Shaping a minibinder against a DUF1877 protein

The target was a DUF1877 domain-containing protein, and the sequence used may represent one domain of it. Its binding site spanned helices, strands and loops, mixing aromatic side chains with charged ones.

Target sequence: MPLTQQFARVSPEYLDHCRDSALDSPGAAPGWHPPAEDLLDAKWAVWGLVRYCRATGADAHVIALLDRAISGDPGGDVGFLDHDEVYDGFDAPPQLLAPAAVAEIAHALDAVDLDGLLADLPTNTLDAAAGCGFDGGFDGDVRSHLVEHFASMREFYGEAARRGQCVVVWTD

Starting minibinder, 70 residues: QTIDEVLMKPRFQKVFNRARKEMGEEFYELFYANVVRMAEEDGLNEKILFPLTLMLYSQTKALAEKAAAQ

Structures and outcomes were computed rather than measured, with each effect judged by comparing predicted interfaces.

At the start, binder helix 2 lay against the target loop bearing Asp88 and Phe90, helix 3 reached target Arg51 and Asp135, and helix 4 crossed target Leu3, Trp44 and Trp47. Each design was made from, and compared with, the current lead, initially this starting sequence. Edits came in pairs, so the part played by either one could only be inferred.

N34I+L52M was predicted to weaken binding greatly. Binder Asn34 had grazed target Asp135 and Gly136, while binder Leu52 had rested against target Arg51. The variant had no reliable placement, so contacts could not explain the loss, and both edits were dropped.

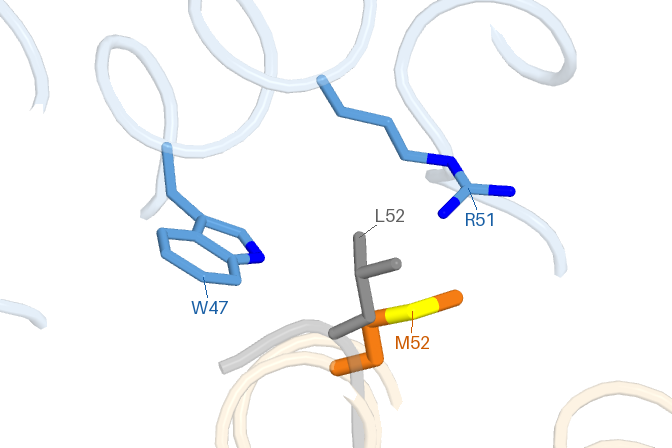
L52M beside target Trp47 and Arg51, with the old side chain gray, the new one orange and target residues blue. Dashes in these pictures mark polar contacts in a single prediction; only those that persist from model to model count as bonds in the text.

With K14M+V15I, the modelled interaction got weaker. Binder Lys14 had lain against target Phe90 and hydrogen bonded to the backbone of Gly89 and Phe90, whereas methionine only brushed Phe90. Binder Ile15 kept valine's contact with that residue. The lost hydrogen bonds may have outweighed a new salt bridge from binder Arg11 to target Asp91.

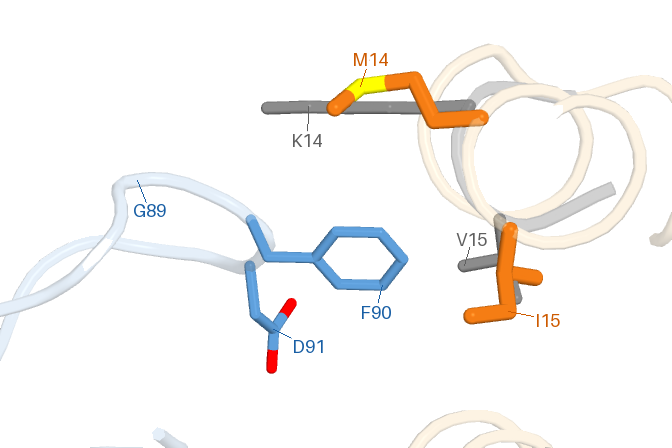
K14M+V15I with target Gly89, Phe90 and Asp91.

D42I+L54Y was strongly disfavored by the calculation, and no dependable complex emerged. Isoleucine could not keep the salt bridge from binder Asp42 to target Arg51. Binder Leu54 had sat just within reach of target Leu3, Trp47 and Phe90, where tyrosine may have been too bulky.

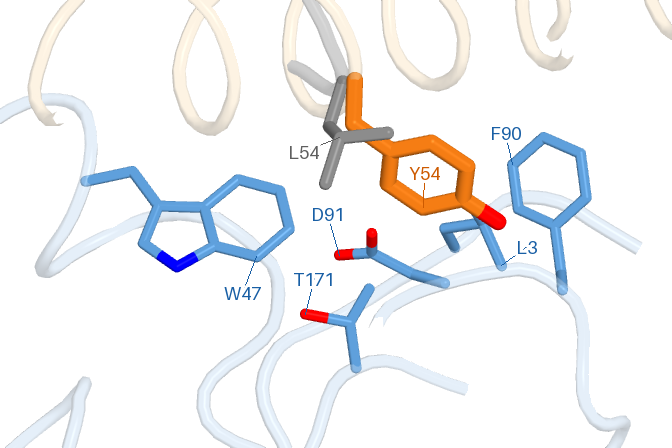
L54Y laid onto the earlier design's pose, among target Leu3, Trp47, Phe90, Asp91 and Thr171.

R37Y+L63E was computed to be highly unfavorable, leaving the binder's position uncertain. Binder Arg37 had formed a salt bridge with target Asp135, and binder Leu63 had leaned on target Gly136. Removing a positive charge and adding a negative one probably suited this acidic loop poorly.

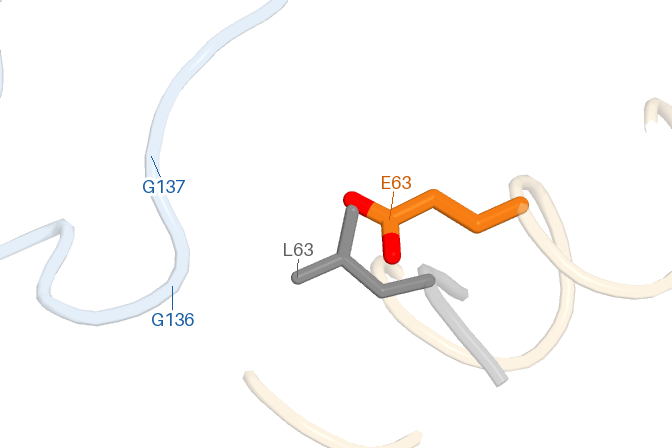
L63E near target Gly136 and Gly137.

The calculation heavily disfavored K14F+I48D. Phenylalanine could not supply the hydrogen bonds of binder Lys14, and aspartate removed the hydrophobic surface that binder Ile48 had laid against target Arg54. Either loss might have mattered, but there was no trustworthy pose to inspect.

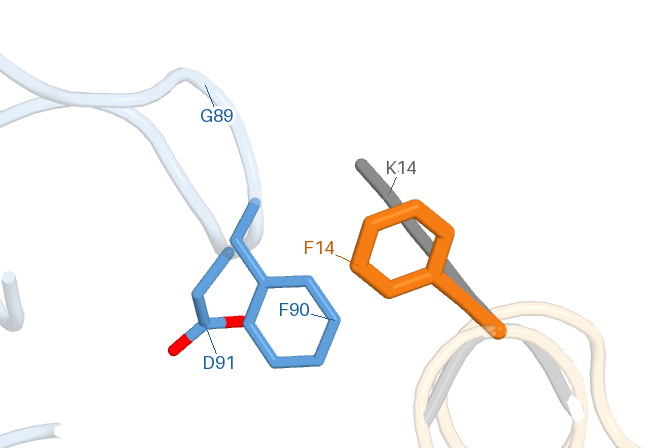
K14F laid onto the earlier design's pose, with target Gly89, Phe90 and Asp91.

For R18L+L56F, the prediction was weaker binding. Binder Leu18 touched target Met1, Leu3 and Phe90 but gave up arginine's salt bridge to Asp88. Binder Phe56 settled against target Gly136, while nearby binder Ser58 and Gln59 lost hydrogen bonds to the target backbone. Extra nonpolar contact apparently did not repay the polar losses, and the starting sequence remained the current lead.

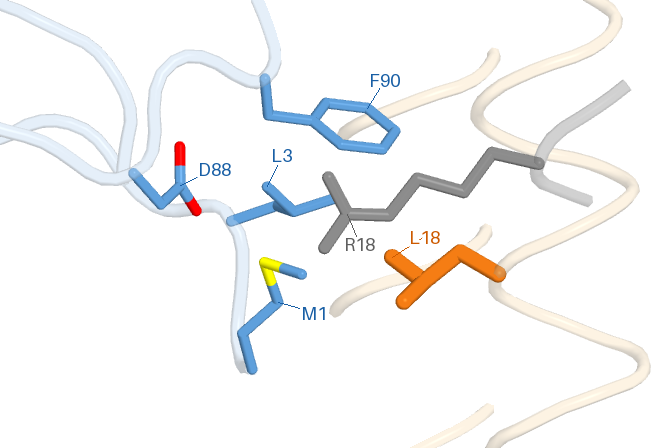
R18L with target Met1, Leu3, Asp88 and Phe90.

N34S+I48Y was predicted to strengthen binding. On binder helix 3, Ser34 hydrogen bonded to target Asp135, which asparagine had scarcely reached. On helix 4, Tyr48 kept isoleucine's contact with target Arg54 and extended to Val50, plausibly because a broad ring lies well against both arginine and aliphatic groups. Binder Lys47 also gained a salt bridge to target Asp67. This design became the current lead.

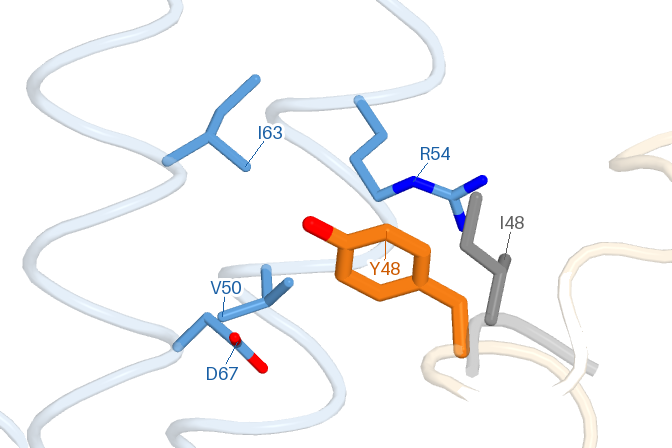
I48Y with target Val50, Arg54, Ile63 and Asp67.

R18F+K47A made the modelled interaction weaker. Binder Phe18 lay against target Met1, Leu3 and Phe90 but could not pair with Asp88, and binder Ala47 lost the link to target Asp67. The binder also moved, suggesting that one or both salt bridges had helped to position it.

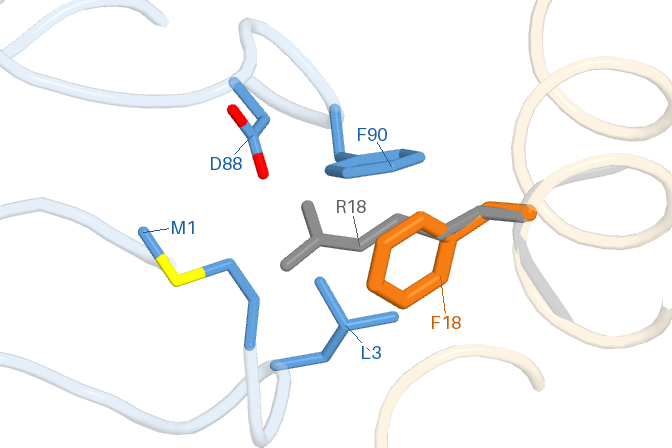
R18F with target Met1, Leu3, Asp88 and Phe90, the old binder laid onto the new pose.

K14N+R18V was computed to be very unfavorable and yielded no credible arrangement. Binder Lys14 only skimmed target Phe90 in the current lead, whereas binder Arg18 held both target Asp88 and Phe90. The shorter replacements may have left helix 2 with little hold on that loop.

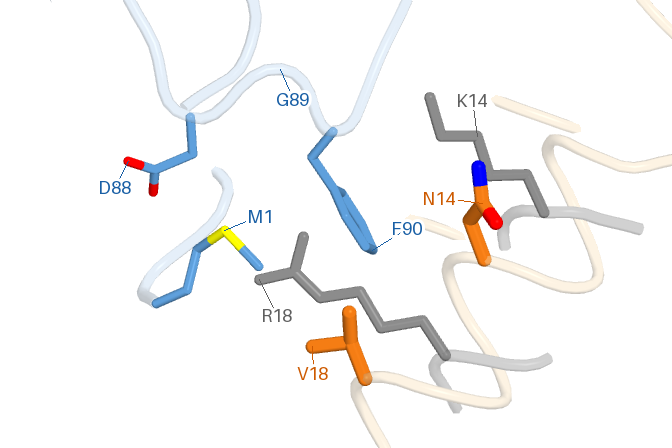
K14N+R18V near target Met1, Asp88, Gly89 and Phe90.

Predicted binding weakened sharply with K47N+M55F, and the binder could not be placed reliably. Asparagine removed the charge that binder Lys47 had offered target Asp67. Binder Met55 had fitted among target Trp44, Gly133 and Phe134, a space that may accept a flexible chain more readily than a rigid ring.

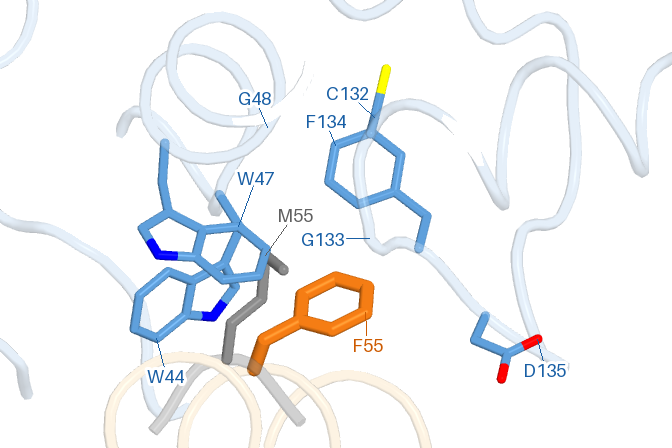
M55F with target Trp44, Trp47 and the stretch from Cys132 to Asp135.

R18K+D42E was strongly disfavored by the calculation, although both edits conserved charge. Binder Glu42 still paired with target Arg51, but binder Lys18 rested on target Leu3 and Phe90 without bridging to Asp88. The binder shifted, and its Ser34, Glu41 and Lys47 lost polar links. Side-chain length and shape seemed to matter as well as charge.

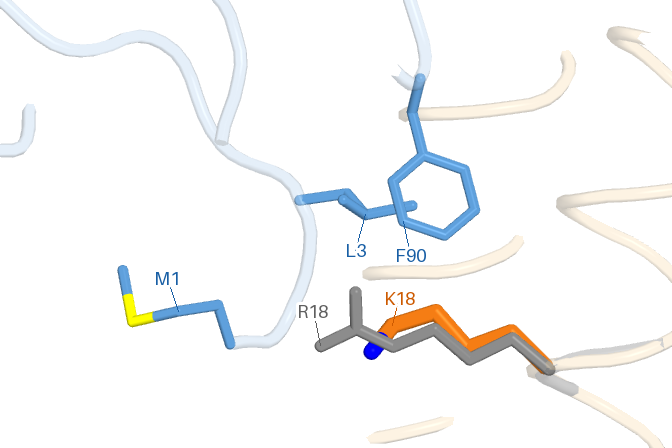
R18K with target Met1, Leu3 and Phe90, the old binder laid onto the new pose.

With S34N+Y48K, the modelled interaction became much weaker. Neither new residue held a lasting contact, where their predecessors had engaged target Asp135, Val50 and Arg54. Lysine may have been repelled by Arg54. In the altered pose, binder Asp42 left target Arg51 and approached the like-charged target Asp135.

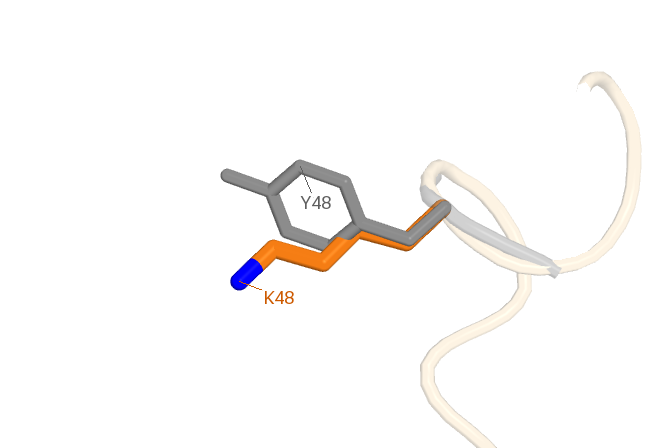
Y48K with the old binder laid onto the new pose and no target residue near enough to draw.

P51L+L52D was favored by the calculation. Binder Leu51 rested on target Trp47, as proline had. Binder Asp52 kept leucine's contact with target Arg51 while adding a salt bridge to it and a hydrogen bond to Trp47. A carboxylate can accept hydrogen bonds from both arginine and an indole, which may explain the fit. Although binder Ser34, Arg37 and Glu41 lost polar links, both edits passed into the current lead.

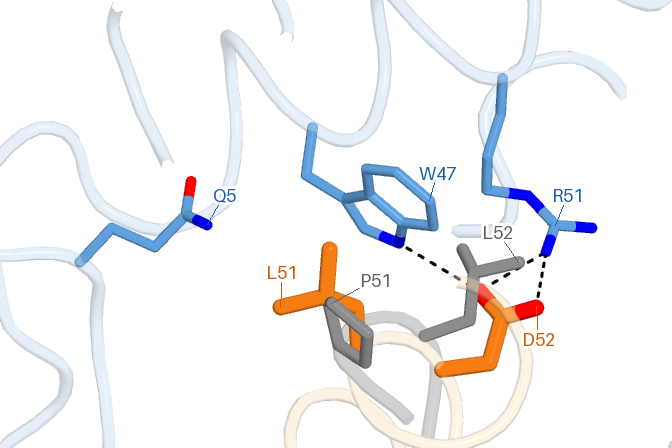
P51L+L52D with target Gln5, Trp47 and Arg51.

Y48K+L63Y was predicted to weaken binding severely, with no convincing pose. Binder Tyr48 had lain against target Trp47 and Arg54, and binder Leu63 against target Gly136. Lysine again replaced a ring with a positive charge beside arginine, though the larger residue at binder position 63 could also have contributed.

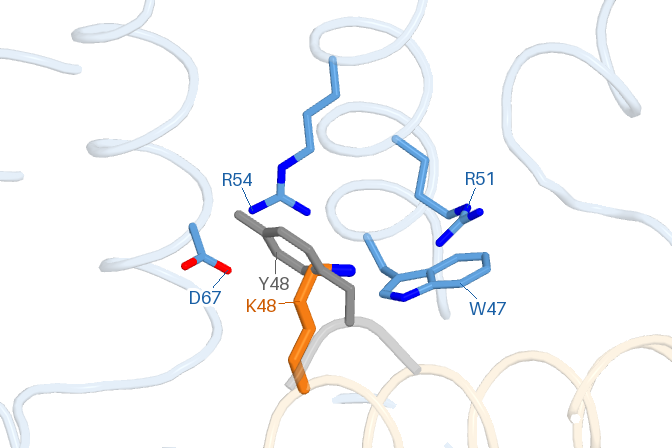
Y48K near target Trp47, Arg51, Arg54 and Asp67.

M38F+Q59V made the modelled interaction stronger. Binder Met38 had no consistent contact in the current lead, whereas Phe38 reached target Arg51, Gly133 and Asp135, perhaps filling a gap between the target's helix and loop. Binder Val59, like the glutamine before it, made only glancing contact. Binder Ser34 and Arg37 regained their links to target Asp135, and this design became the current lead.

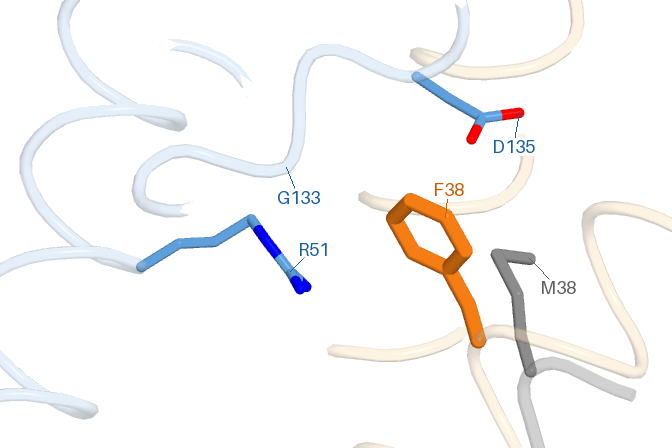
M38F with target Arg51, Gly133 and Asp135.

S34N+F38H was computed to be highly unfavorable, and its placement was uncertain. The edits replaced the serine bonded to target Asp135 and the phenyl ring lying against target Arg51 and Gly133. Histidine, smaller and more polar, may have filled that space poorly, but asparagine could have shared the blame.

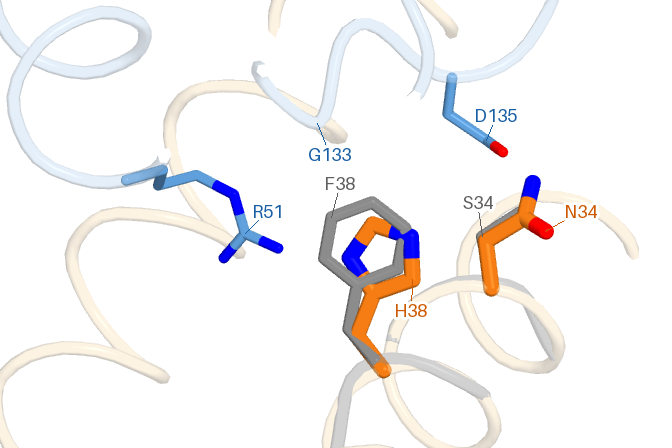
S34N+F38H laid onto the earlier design's pose, with target Arg51, Gly133 and Asp135.

The calculation strongly disfavored F38R+Y48H. Binder Arg38 formed a salt bridge with target Asp135 and a hydrogen bond to the Gly133 backbone, but brought positive charge close to target Arg51, which lost its salt bridge to binder Asp52. Binder His48 hydrogen bonded to target Arg54 but lacked tyrosine's contact with Trp47. Repulsion and lost packing plausibly outweighed the new bonds.

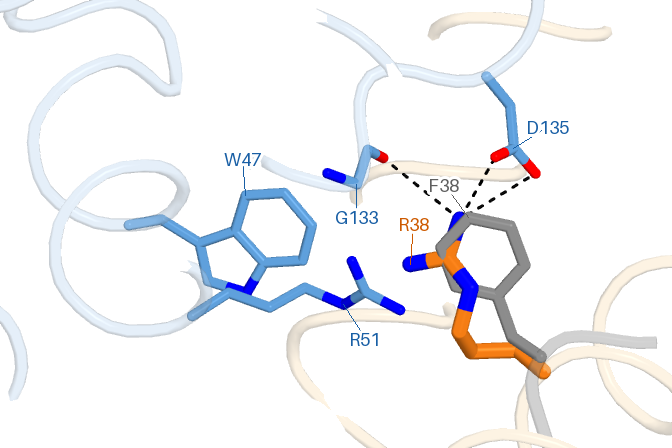
F38R with target Trp47, Arg51, Gly133 and Asp135.

For M55R+Y57L, far weaker binding was predicted. Binder Arg55 stayed against target Trp44, Trp47 and Phe134 but lost Gly133, while binder Leu57 kept tyrosine's partners, target Leu3 and Phe90. Such similar contacts explained little. Burying a charge among aromatic rings may have been costly, as may shrinking binder residue 57.

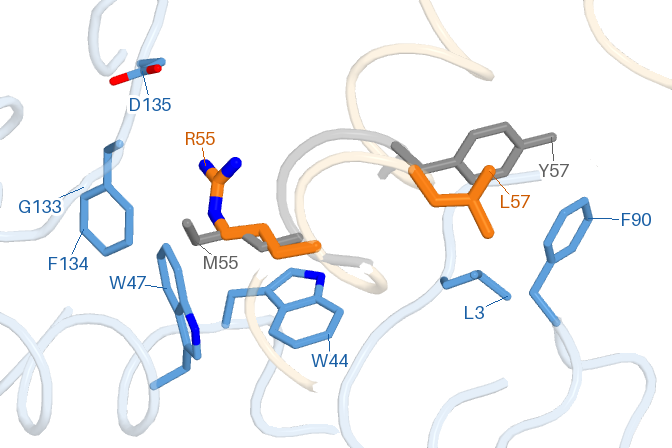
M55R+Y57L with target Leu3, Trp44, Trp47, Phe90 and Phe134.

The best design overall combined N34S+M38F+I48Y+P51L+L52D+Q59V and was predicted to bind far more strongly than the start.

Final sequence: QTIDEVLMKPRFQKVFNRARKEMGEEFYELFYASVVRFAEEDGLNEKYLFLDTLMLYSVTKALAEKAAAQ

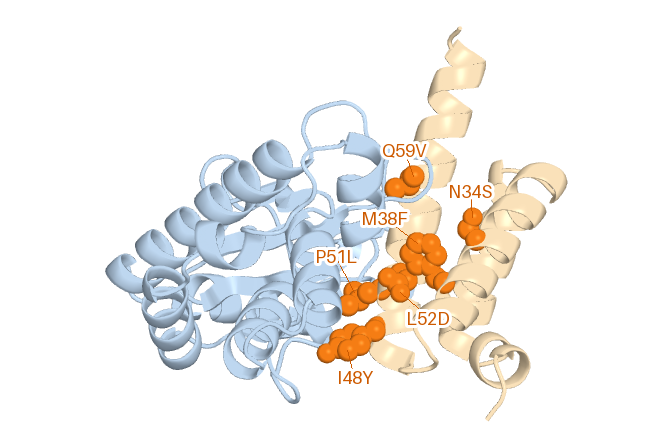
The whole final complex, with the target pale blue, the binder pale orange and side chains that differ from the start as orange spheres.

Against this target, the predictions favored a hydrophobic centre on binder helix 4: flexible, uncharged Met55 among target Trp44, Trp47 and Phe134, binder Leu51 on target Trp47, and binder Leu54 and Tyr57 against target Leu3 and Phe90. Binder Ser58 added a hydrogen bond to the target backbone. The favored designs also set large aromatic rings against the target's arginines, binder Phe38 by Arg51 and binder Tyr48 by Arg54.

Around that centre, the predictions favored closely matched polar partners: binder Asp42 and Asp52 for target Arg51, binder Arg18 for target Asp88, binder Lys47 for target Asp67, and binder Ser34 and Arg37 for target Asp135. With the caution that no edit was tested alone, they argued against positive charge at binder positions 38, 48 and 55, against bulky rings at 54 and 55, and against replacing binder Arg18 or Asp42, even with a residue of the same charge.